# Mutations at the interface between a minibinder and a Clostridium DUF3168 protein

A tryptophan on a loop, beside a sheet bearing aromatic and charged side chains, marks the binding site on the target, a DUF3168 domain-containing protein from Clostridium. Its partner is a helical minibinder of 94 residues.

Target sequence: MDIIELVAESLEPLNLDVIYGWYDKNLNDTHITYLEFDNSEGEFANDEATTEEHYITVDLWTKDSSEVTILKKEIKRLLKLGGFFYQDGADQTEPQTDGSILFHITTRWLYEENL

Starting binder sequence: SEERRRLAELALKFFKAILERIAEGERRGEPISLKDLDEILAEDPRAKRYLPRLIRMVEEALDLIAKDPEFRRYFIDQLEWAARVMERKVARLM

Here is the predicted structure of the unmutated complex.
């Protein structure tokens, strides 16, 4: 199972840029970033665990306030359909030098992978 | 599994070390830098072997902190959440 691919596949219907990482400072358009806080380098030999827990942050970045509520709901719906469990979230704003406001919506997710 | 517990403990130690350096730097007015990361990695060489992706994520974040004060607060929030995640993993695997 490639959890990084699963996030991208789940969010594909949004037709937005979905990028693994912190944020893309070259994108001014509405976009999504995501990160997994795990070692994720290879499998452990002789591991007897029956599940693996993956914790993912998924962030929405937009300057269009009219999109915030709608896209937040759609992200949550699509990730839930993909098998992710919602954990936590935060909504933030960042004033920009050109006078616009960047909306930054953080959502946090759990995926339990059967091993 | 003991291996998964050890990995979660190592990640937790790594995140806590970064958070402690951030807090200390705040008290002294000195932002966290790659020097702090190098020192953390020197104190526990296991991180380079087992956490290479997390190290790259932190390196990228340190780059962004210098450019964006709002990113620094976001980075701290994410590390605190990641540390809580690892604490739960350690507790479940004991």
């Amino acid at each position: 199972m490639d959890i990084i691919e699963l996030v991208a596949e789940s969010l594909e219907p949004l037709n937005l840029d979905v990028i693994y990482g912190w944020y893309d400072k070259n994108l001014n358009d509405t976009h999504i970033t995501y990160l997994e806080f795990d070692n994720s380098e290879g499998e452990f030999a002789n591991d007897e665990a029956t599940t693996e827990e993956h914790y993912i942050t998924v962030d929405l970045w937009t300057k269009d306030s009219s999109e915030v509520t709608i896209l937040k709901k759609e992200i949550k719906r699509l990730l839930k359909l993909g098998g992710f469990f919602y954990q936590d979230g935060a909504d933030q704003t960042e004033p920009q030098t050109d006078g616009s406001i960047l909306f930054h919506i953080t959502t946090r997710w759990l995926y339990e992978e059967n091993l | 599994s003991e291996e998964r517990r050890r990995l979660a403990e190592l990640a937790l130690k790594f995140f806590k070390a970064i958070l402690e350096r951030i807090a200390e730097g705040e008290r002294r007015g000195e932002p966290i830098s790659l020097k702090d990361l190098d020192e953390i990695l020197a104190e526990d060489p296991r991180a380079k072997r087992y956490l290479p992706r997390l190290i790259r994520m932190v390196e990228e974040a340190l780059d962004l902190i210098a450019k964006d004060p709002e990113f620094r607060r976001y980075f701290i929030d994410q590390l605190e959440w990641a540390a809580r995640v690892m604490e739960r993993k350690v507790a479940r695997l004991m």

All structures and binding effects described here are computed predictions, not experimental measurements.

In the starting model, binder helices 4 and 5 lie against that tryptophan, target W22, and cross the sheet over target F37 and Y55. Helix 1 reaches a target loop bearing F44 and D47. Each step applies script-chosen mutations to the working design, the best binder so far. Because mutations come in groups, explanations of their individual effects are inferences.

## Step 1

L7T, D77Y, Q78Y and R92N together are predicted to diminish binding sharply and are discarded. Binder Y78 still rests on target W22 and T57 but lacks the glutamine's hydrogen bonds to T57 and R108. The shorter T7 and N92 give up, respectively, contact with target F44 and a salt bridge to target E53. New packing by Y77 on target A90, T106 and R108 apparently cannot compensate.

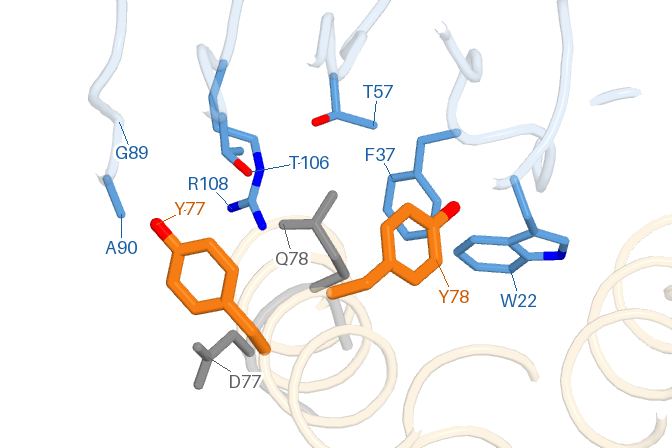
Q78Y and D77Y near target W22, T57 and R108, with old side chains gray, new ones orange and target residues blue. Throughout, dashed lines are the polar contacts of just the one model drawn; the text counts only contacts that most of the models share.

## Step 2

The variant with R4A, M57L and E60G scores below the working design and is dropped. Alanine removes the salt bridges from binder R4 to target D47 and E52, while L57 keeps target W22 and L35 but misses F37. The flexible G60 may also loosen helix 4, where L64 leaves target W22.

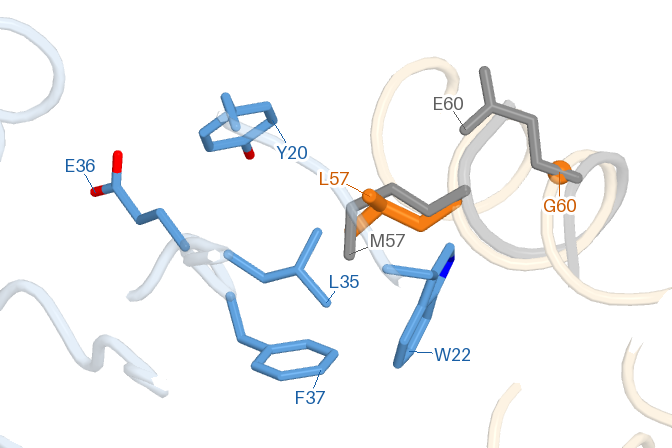
M57L and E60G beside target W22, L35 and F37.

## Step 3

M57L, Y74E and L79M are strongly disfavored by the calculation and are not kept. Binder Y74 had lain against target W22, D59, W61 and H104 and hydrogen-bonded to D59. Glutamate retains only H104 and brings its negative charge near target E94. Although M79 reaches target F37, L57 keeps just a backbone hydrogen bond to target W22, so the aromatic surface seems less well covered.

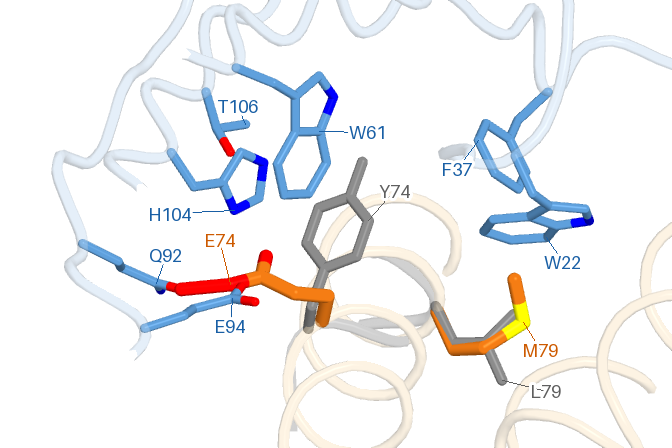
Y74E and L79M with target W22, F37, E94 and H104.

## Step 4

With R4E, L7R, R53G and R56P, predicted affinity falls, and the working design stands. Binder positions 4 and 53 lose their salt bridges to target D47, E52 and E36, and position 7 trades target F44 for N39. Glycine and proline may additionally destabilize helix 4.

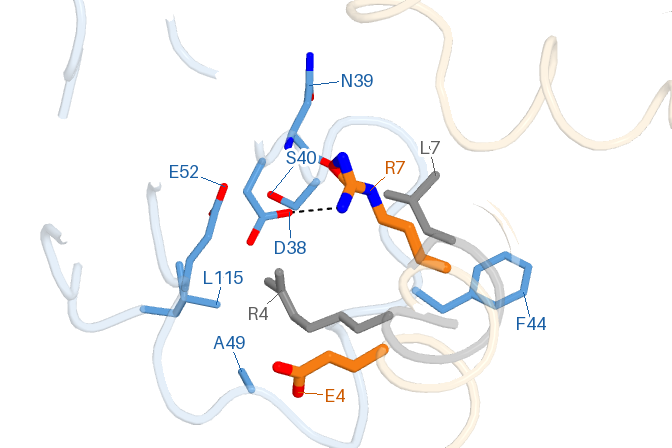
R4E and L7R near target N39, F44 and E52.

## Step 5

A design carrying F15T, R53H, A61Y and W81Y is predicted to bind far worse and is set aside. The model finds no reliable placement for it, so its contacts are unknown. Plausibly, tyrosine is too bulky where binder A61 meets target W22, or too small to replace binder W81 across target F37, Y55, I56 and R108.

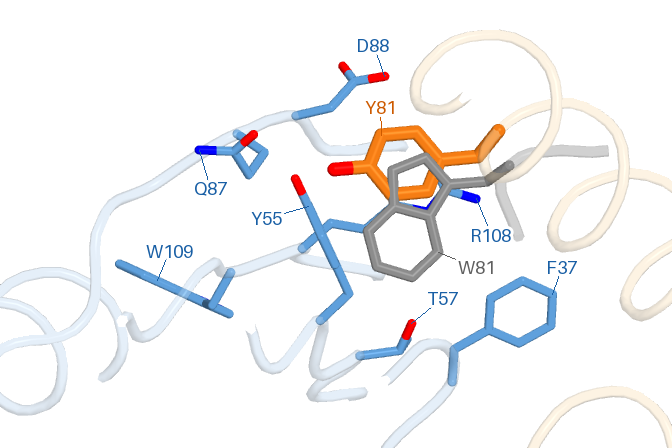
W81Y with target F37, Y55 and R108.

## Step 6

M57L, Y74E and Q78K are predicted to boost binding, and all three enter the working design. Binder K78 exchanges the glutamine's hydrogen bonds for a salt bridge to target D59, laying its aliphatic stem along target W22, F37 and T57. Binder E74 contacts target W22 and W61 despite the like charge of D59 nearby, and L57 meets target L35 and F37.

Step 3 shares M57L and Y74E but has L79M in place of Q78K, which points to the lysine. One helical turn from E74, it may offset the repulsion between the two acids.

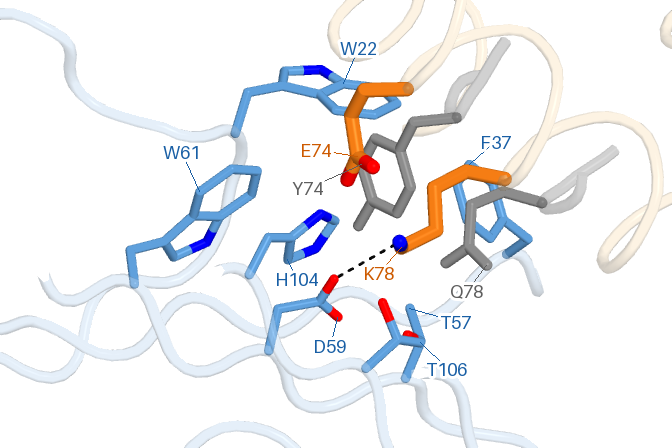
Q78K and Y74E among target W22, F37, D59 and W61.

## Step 7

F15Y, Y50F and K78R make predicted affinity fall steeply, so none is retained. Binder R78 preserves the salt bridge to target D59 and adds a hydrogen bond to H104, but leaves T57. Its broad guanidinium group may fit less well than lysine's compact tip. Alternatively, Y15 may bury an unpaired hydroxyl against target F37. The contacts alone do not account for so large a drop.

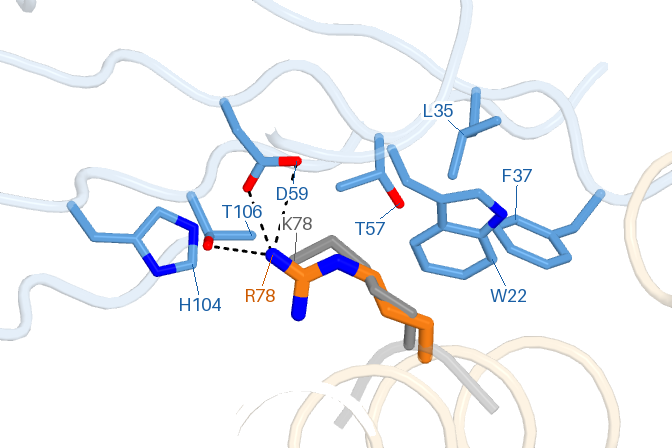
K78R near target W22, T57, D59 and H104.

## Step 8

The combination L54Q, E74Y, K78E and A82P scores far below the working design and is rejected. Binder Y74 recovers its hydrogen bond to target D59, but E78 now faces that aspartate with a like charge, even as it pairs with target R108. Binder Q54 largely withdraws from target F37, and the whole binder shifts, perhaps because proline distorts helix 5.

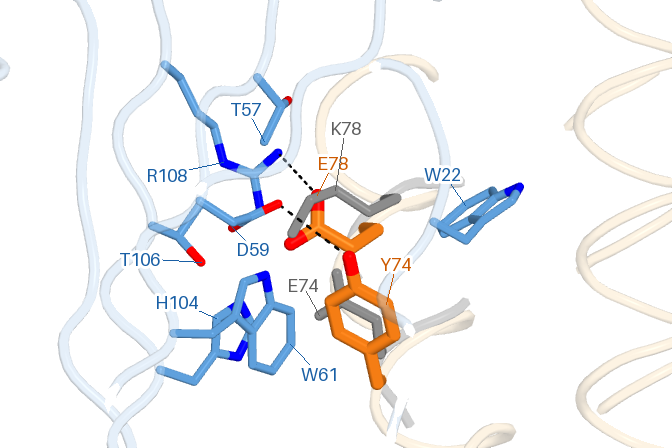
K78E and E74Y with target W22, D59 and R108.

## Step 9

E70V, F71A and L79M are favored by the calculation and carried forward. Whereas binder E70 only grazes the target, valine settles against target Y23, W61 and E94, offering a nonpolar surface to the rings and removing a negative charge near an acid. Binder M79 adds contact with target F37, and binder R73 now pairs with target E94. These gains seem to outweigh losing the ring of F71 from target W22.

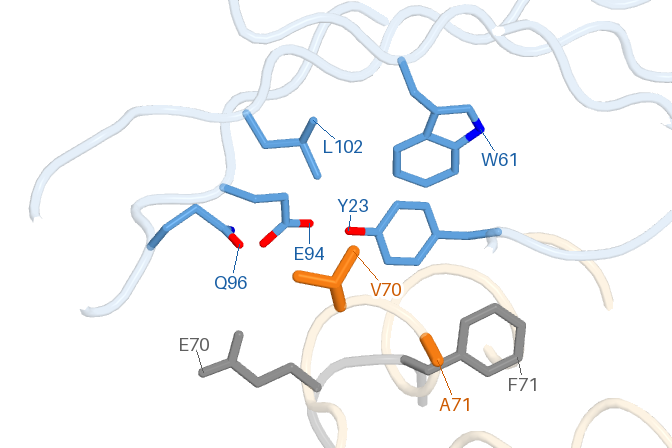
E70V and F71A near target Y23, W61 and E94, with the old binder overlaid on the new pose.

## Step 10

After S1H, D77Y and A82Y, the binder is predicted to bind worse, and the mutations are dropped. Binder positions 1 and 77 exchange hydrogen bonds to target D47 and Q92 for packing contacts. Binder Y82 reaches target F37 and Y55, but its neighbor W81 loses F37, suggesting that the two rings compete for space.

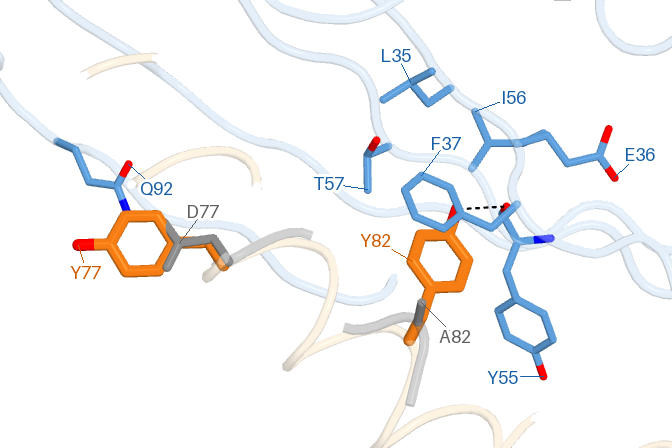
A82Y and D77Y beside target F37, Y55 and Q92.

## Step 11

R4A, A17S and K67E leave predicted binding essentially unchanged and are not adopted. Binder positions 17 and 67 have no lasting target contact before or after. Alanine at position 4 removes the salt bridge to target D47, which suggests that this peripheral pair contributes little here.

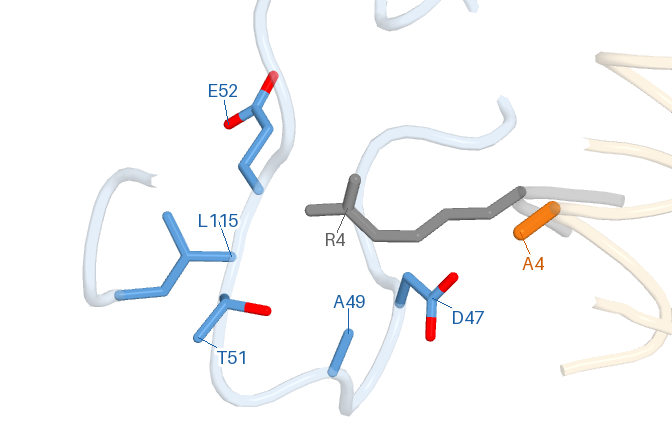
R4A near target D47, A49 and E52.

## Step 12

Predicted affinity rises with R4A, A11K, Y50H and L64P, and all four join the working design. Binder K11 forms a salt bridge with target D38, where alanine had no contact, and is a plausible source of the gain. Binder A4 touches target F44 instead of D47 and A49. Position 64 loses target W22, but binder L57 regains both W22 and L35. Binder H50 stays off the target, and nothing shows that it or the proline helps.

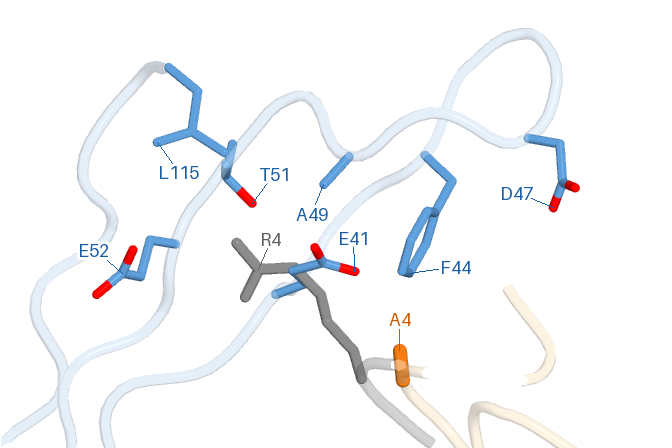
R4A with target F44, D47 and A49.

## Step 13

A4M, L57N and M79R are predicted to diminish binding greatly and are discarded. Binder N57 loses all the leucine's contacts with target W22, L35 and F37, and both R79 and the unmutated L54 come away from target F37. Position 4 still meets target F44, so the likely cause is that polar side chains leave the hydrophobic center uncovered.

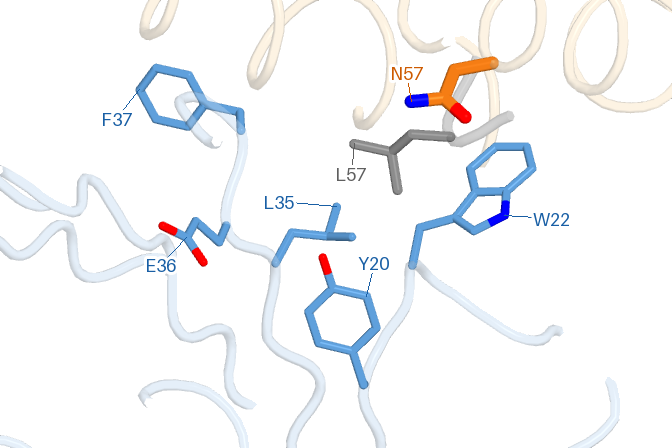
L57N beside target W22, L35 and F37.

## Step 14

The calculation disfavors K11R, D68W and M86R, leaving the working design as it is. Binder R11 keeps the salt bridge to target D38 and adds a hydrogen bond to the backbone of N39, while W68 meets target K25. However, R86 gives up most of the methionine's contact with target D38. That loss, or the crowding of positive charges there, may explain the result.

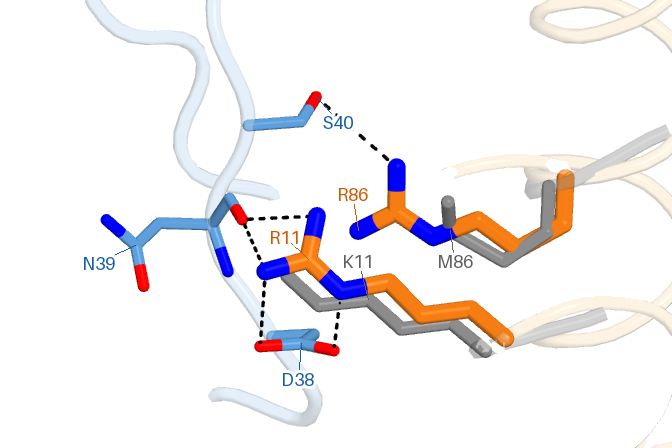
K11R and M86R near target D38, N39 and S40.

## Step 15

With E60L, W81R and K89R, the design scores far below its parent and is not kept. Binder W81 had spanned target F37, Y55, I56, T57 and R108. Arginine retains only R108, a like charge, and its new salt bridge to target D88 seems a poor substitute for the indole's broad face. Binder R89 holds target D38 but loses E53 and S40.

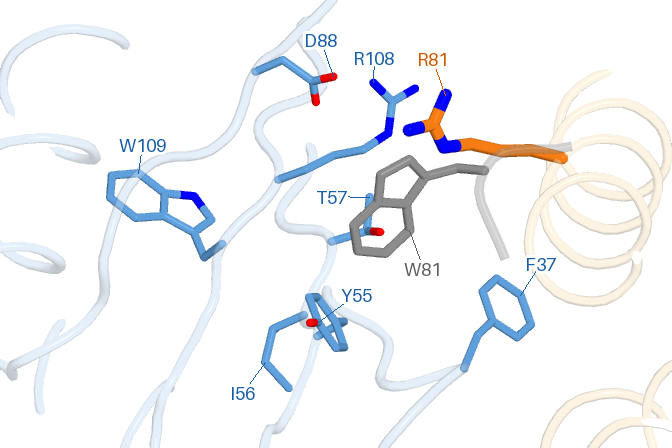
W81R among target F37, Y55, D88 and R108.

## Step 16

A4R, V70I, E74Y and K78E yield a binder predicted to bind much worse, and it is rejected. Positions 4 and 70 keep their partners. As in step 8, binder Y74 hydrogen-bonds to target D59, while E78 trades the salt bridge with D59 for one with target R108. The drop recurs without a new proline, which strengthens the inference that an acid at position 78 is poorly tolerated beside target D59.

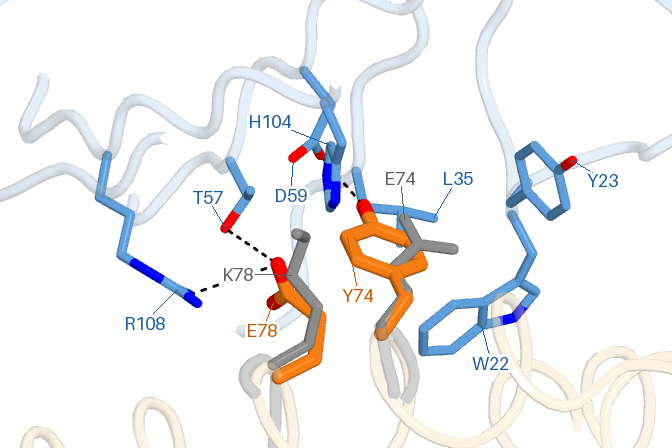
E74Y and K78E near target W22, T57, D59 and R108.

## Step 17

Predicted affinity falls markedly with A61V, M79F, V85Y and R92K, so none is carried forward. Binder F79 adds contact with target W22 and Y85 hydrogen-bonds to target D38, whereas K92 loses the salt bridge to target E53. The contacts explain the size of the loss poorly, although three enlarged side chains may overfill a close-fitting interface.

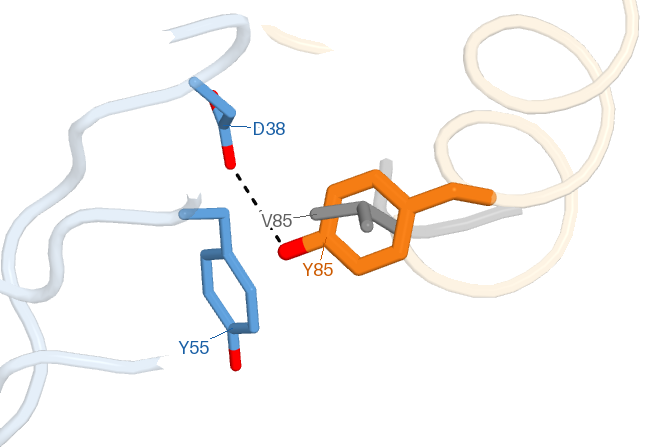
V85Y with target D38 and Y55.

## Step 18

A4T, A71V, R73P and M86E score below the working design and are set aside. Proline removes the salt bridge from binder R73 to target E94 and may strain helix 5. Binder E86 places an acid beside target D38, and T4 leaves target F44. A new contact between V71 and target Y23 appears insufficient to compensate.

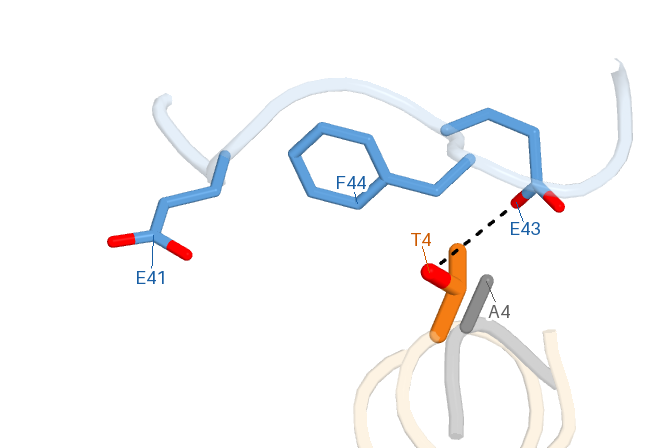
A4T near target E41, E43 and F44.

## The final design

The best design is that of step 12, which is predicted to bind far better than the starting binder. It carries M57L, Y74E and Q78K from step 6, E70V, F71A and L79M from step 9, and R4A, A11K, Y50H and L64P from step 12. Its interface is modelled with confidence.

Final binder sequence: SEEARRLAELKLKFFKAILERIAEGERRGEPISLKDLDEILAEDPRAKRHLPRLIRLVEEALDPIAKDPVARREFIDKMEWAARVMERKVARLM

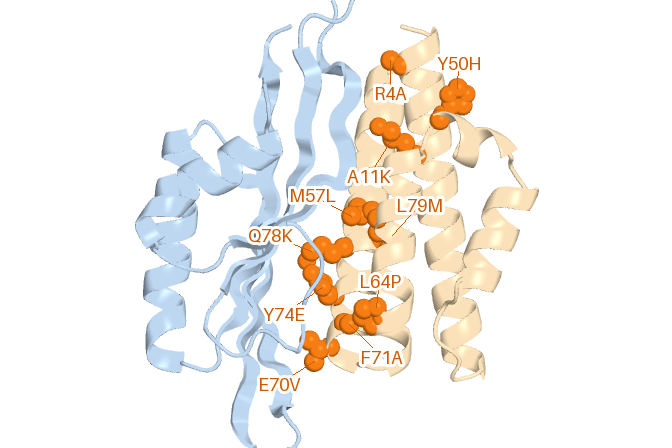
The final complex, with the target pale blue, the binder pale orange and side chains that differ from the start as orange spheres.

## What this target wants from a binder

The predictions favor close nonpolar cover of target W22, F37 and Y55. Binder L54, L57, F75, M79 and V85 supply it, along with the broad ring of W81 and small alanines at 61 and 82. A valine at binder position 70 extends this cover to target Y23 and W61.

Around this center, the predictions favor positive charges facing the target's acids. The best-supported case is lysine at binder position 78, which lies along the aromatic rings and pairs with target D59. Every variant with tyrosine, arginine or glutamate there scores far lower, though each carries other mutations, and glutamate at 74 is favored only alongside this lysine. Binder K11, R73, K89 and R92 add salt bridges to target D38, E94 and E53, whereas the outlying bridge to target D47 appears dispensable.

The disfavored combinations suggest avoiding polar replacements at binder positions 54, 57, 79 and 81, extra bulk at 61, 82 and 85, charge at 86, and proline within helix 5. Added contacts do not by themselves raise predicted affinity, especially when packing on the aromatic center is lost in exchange.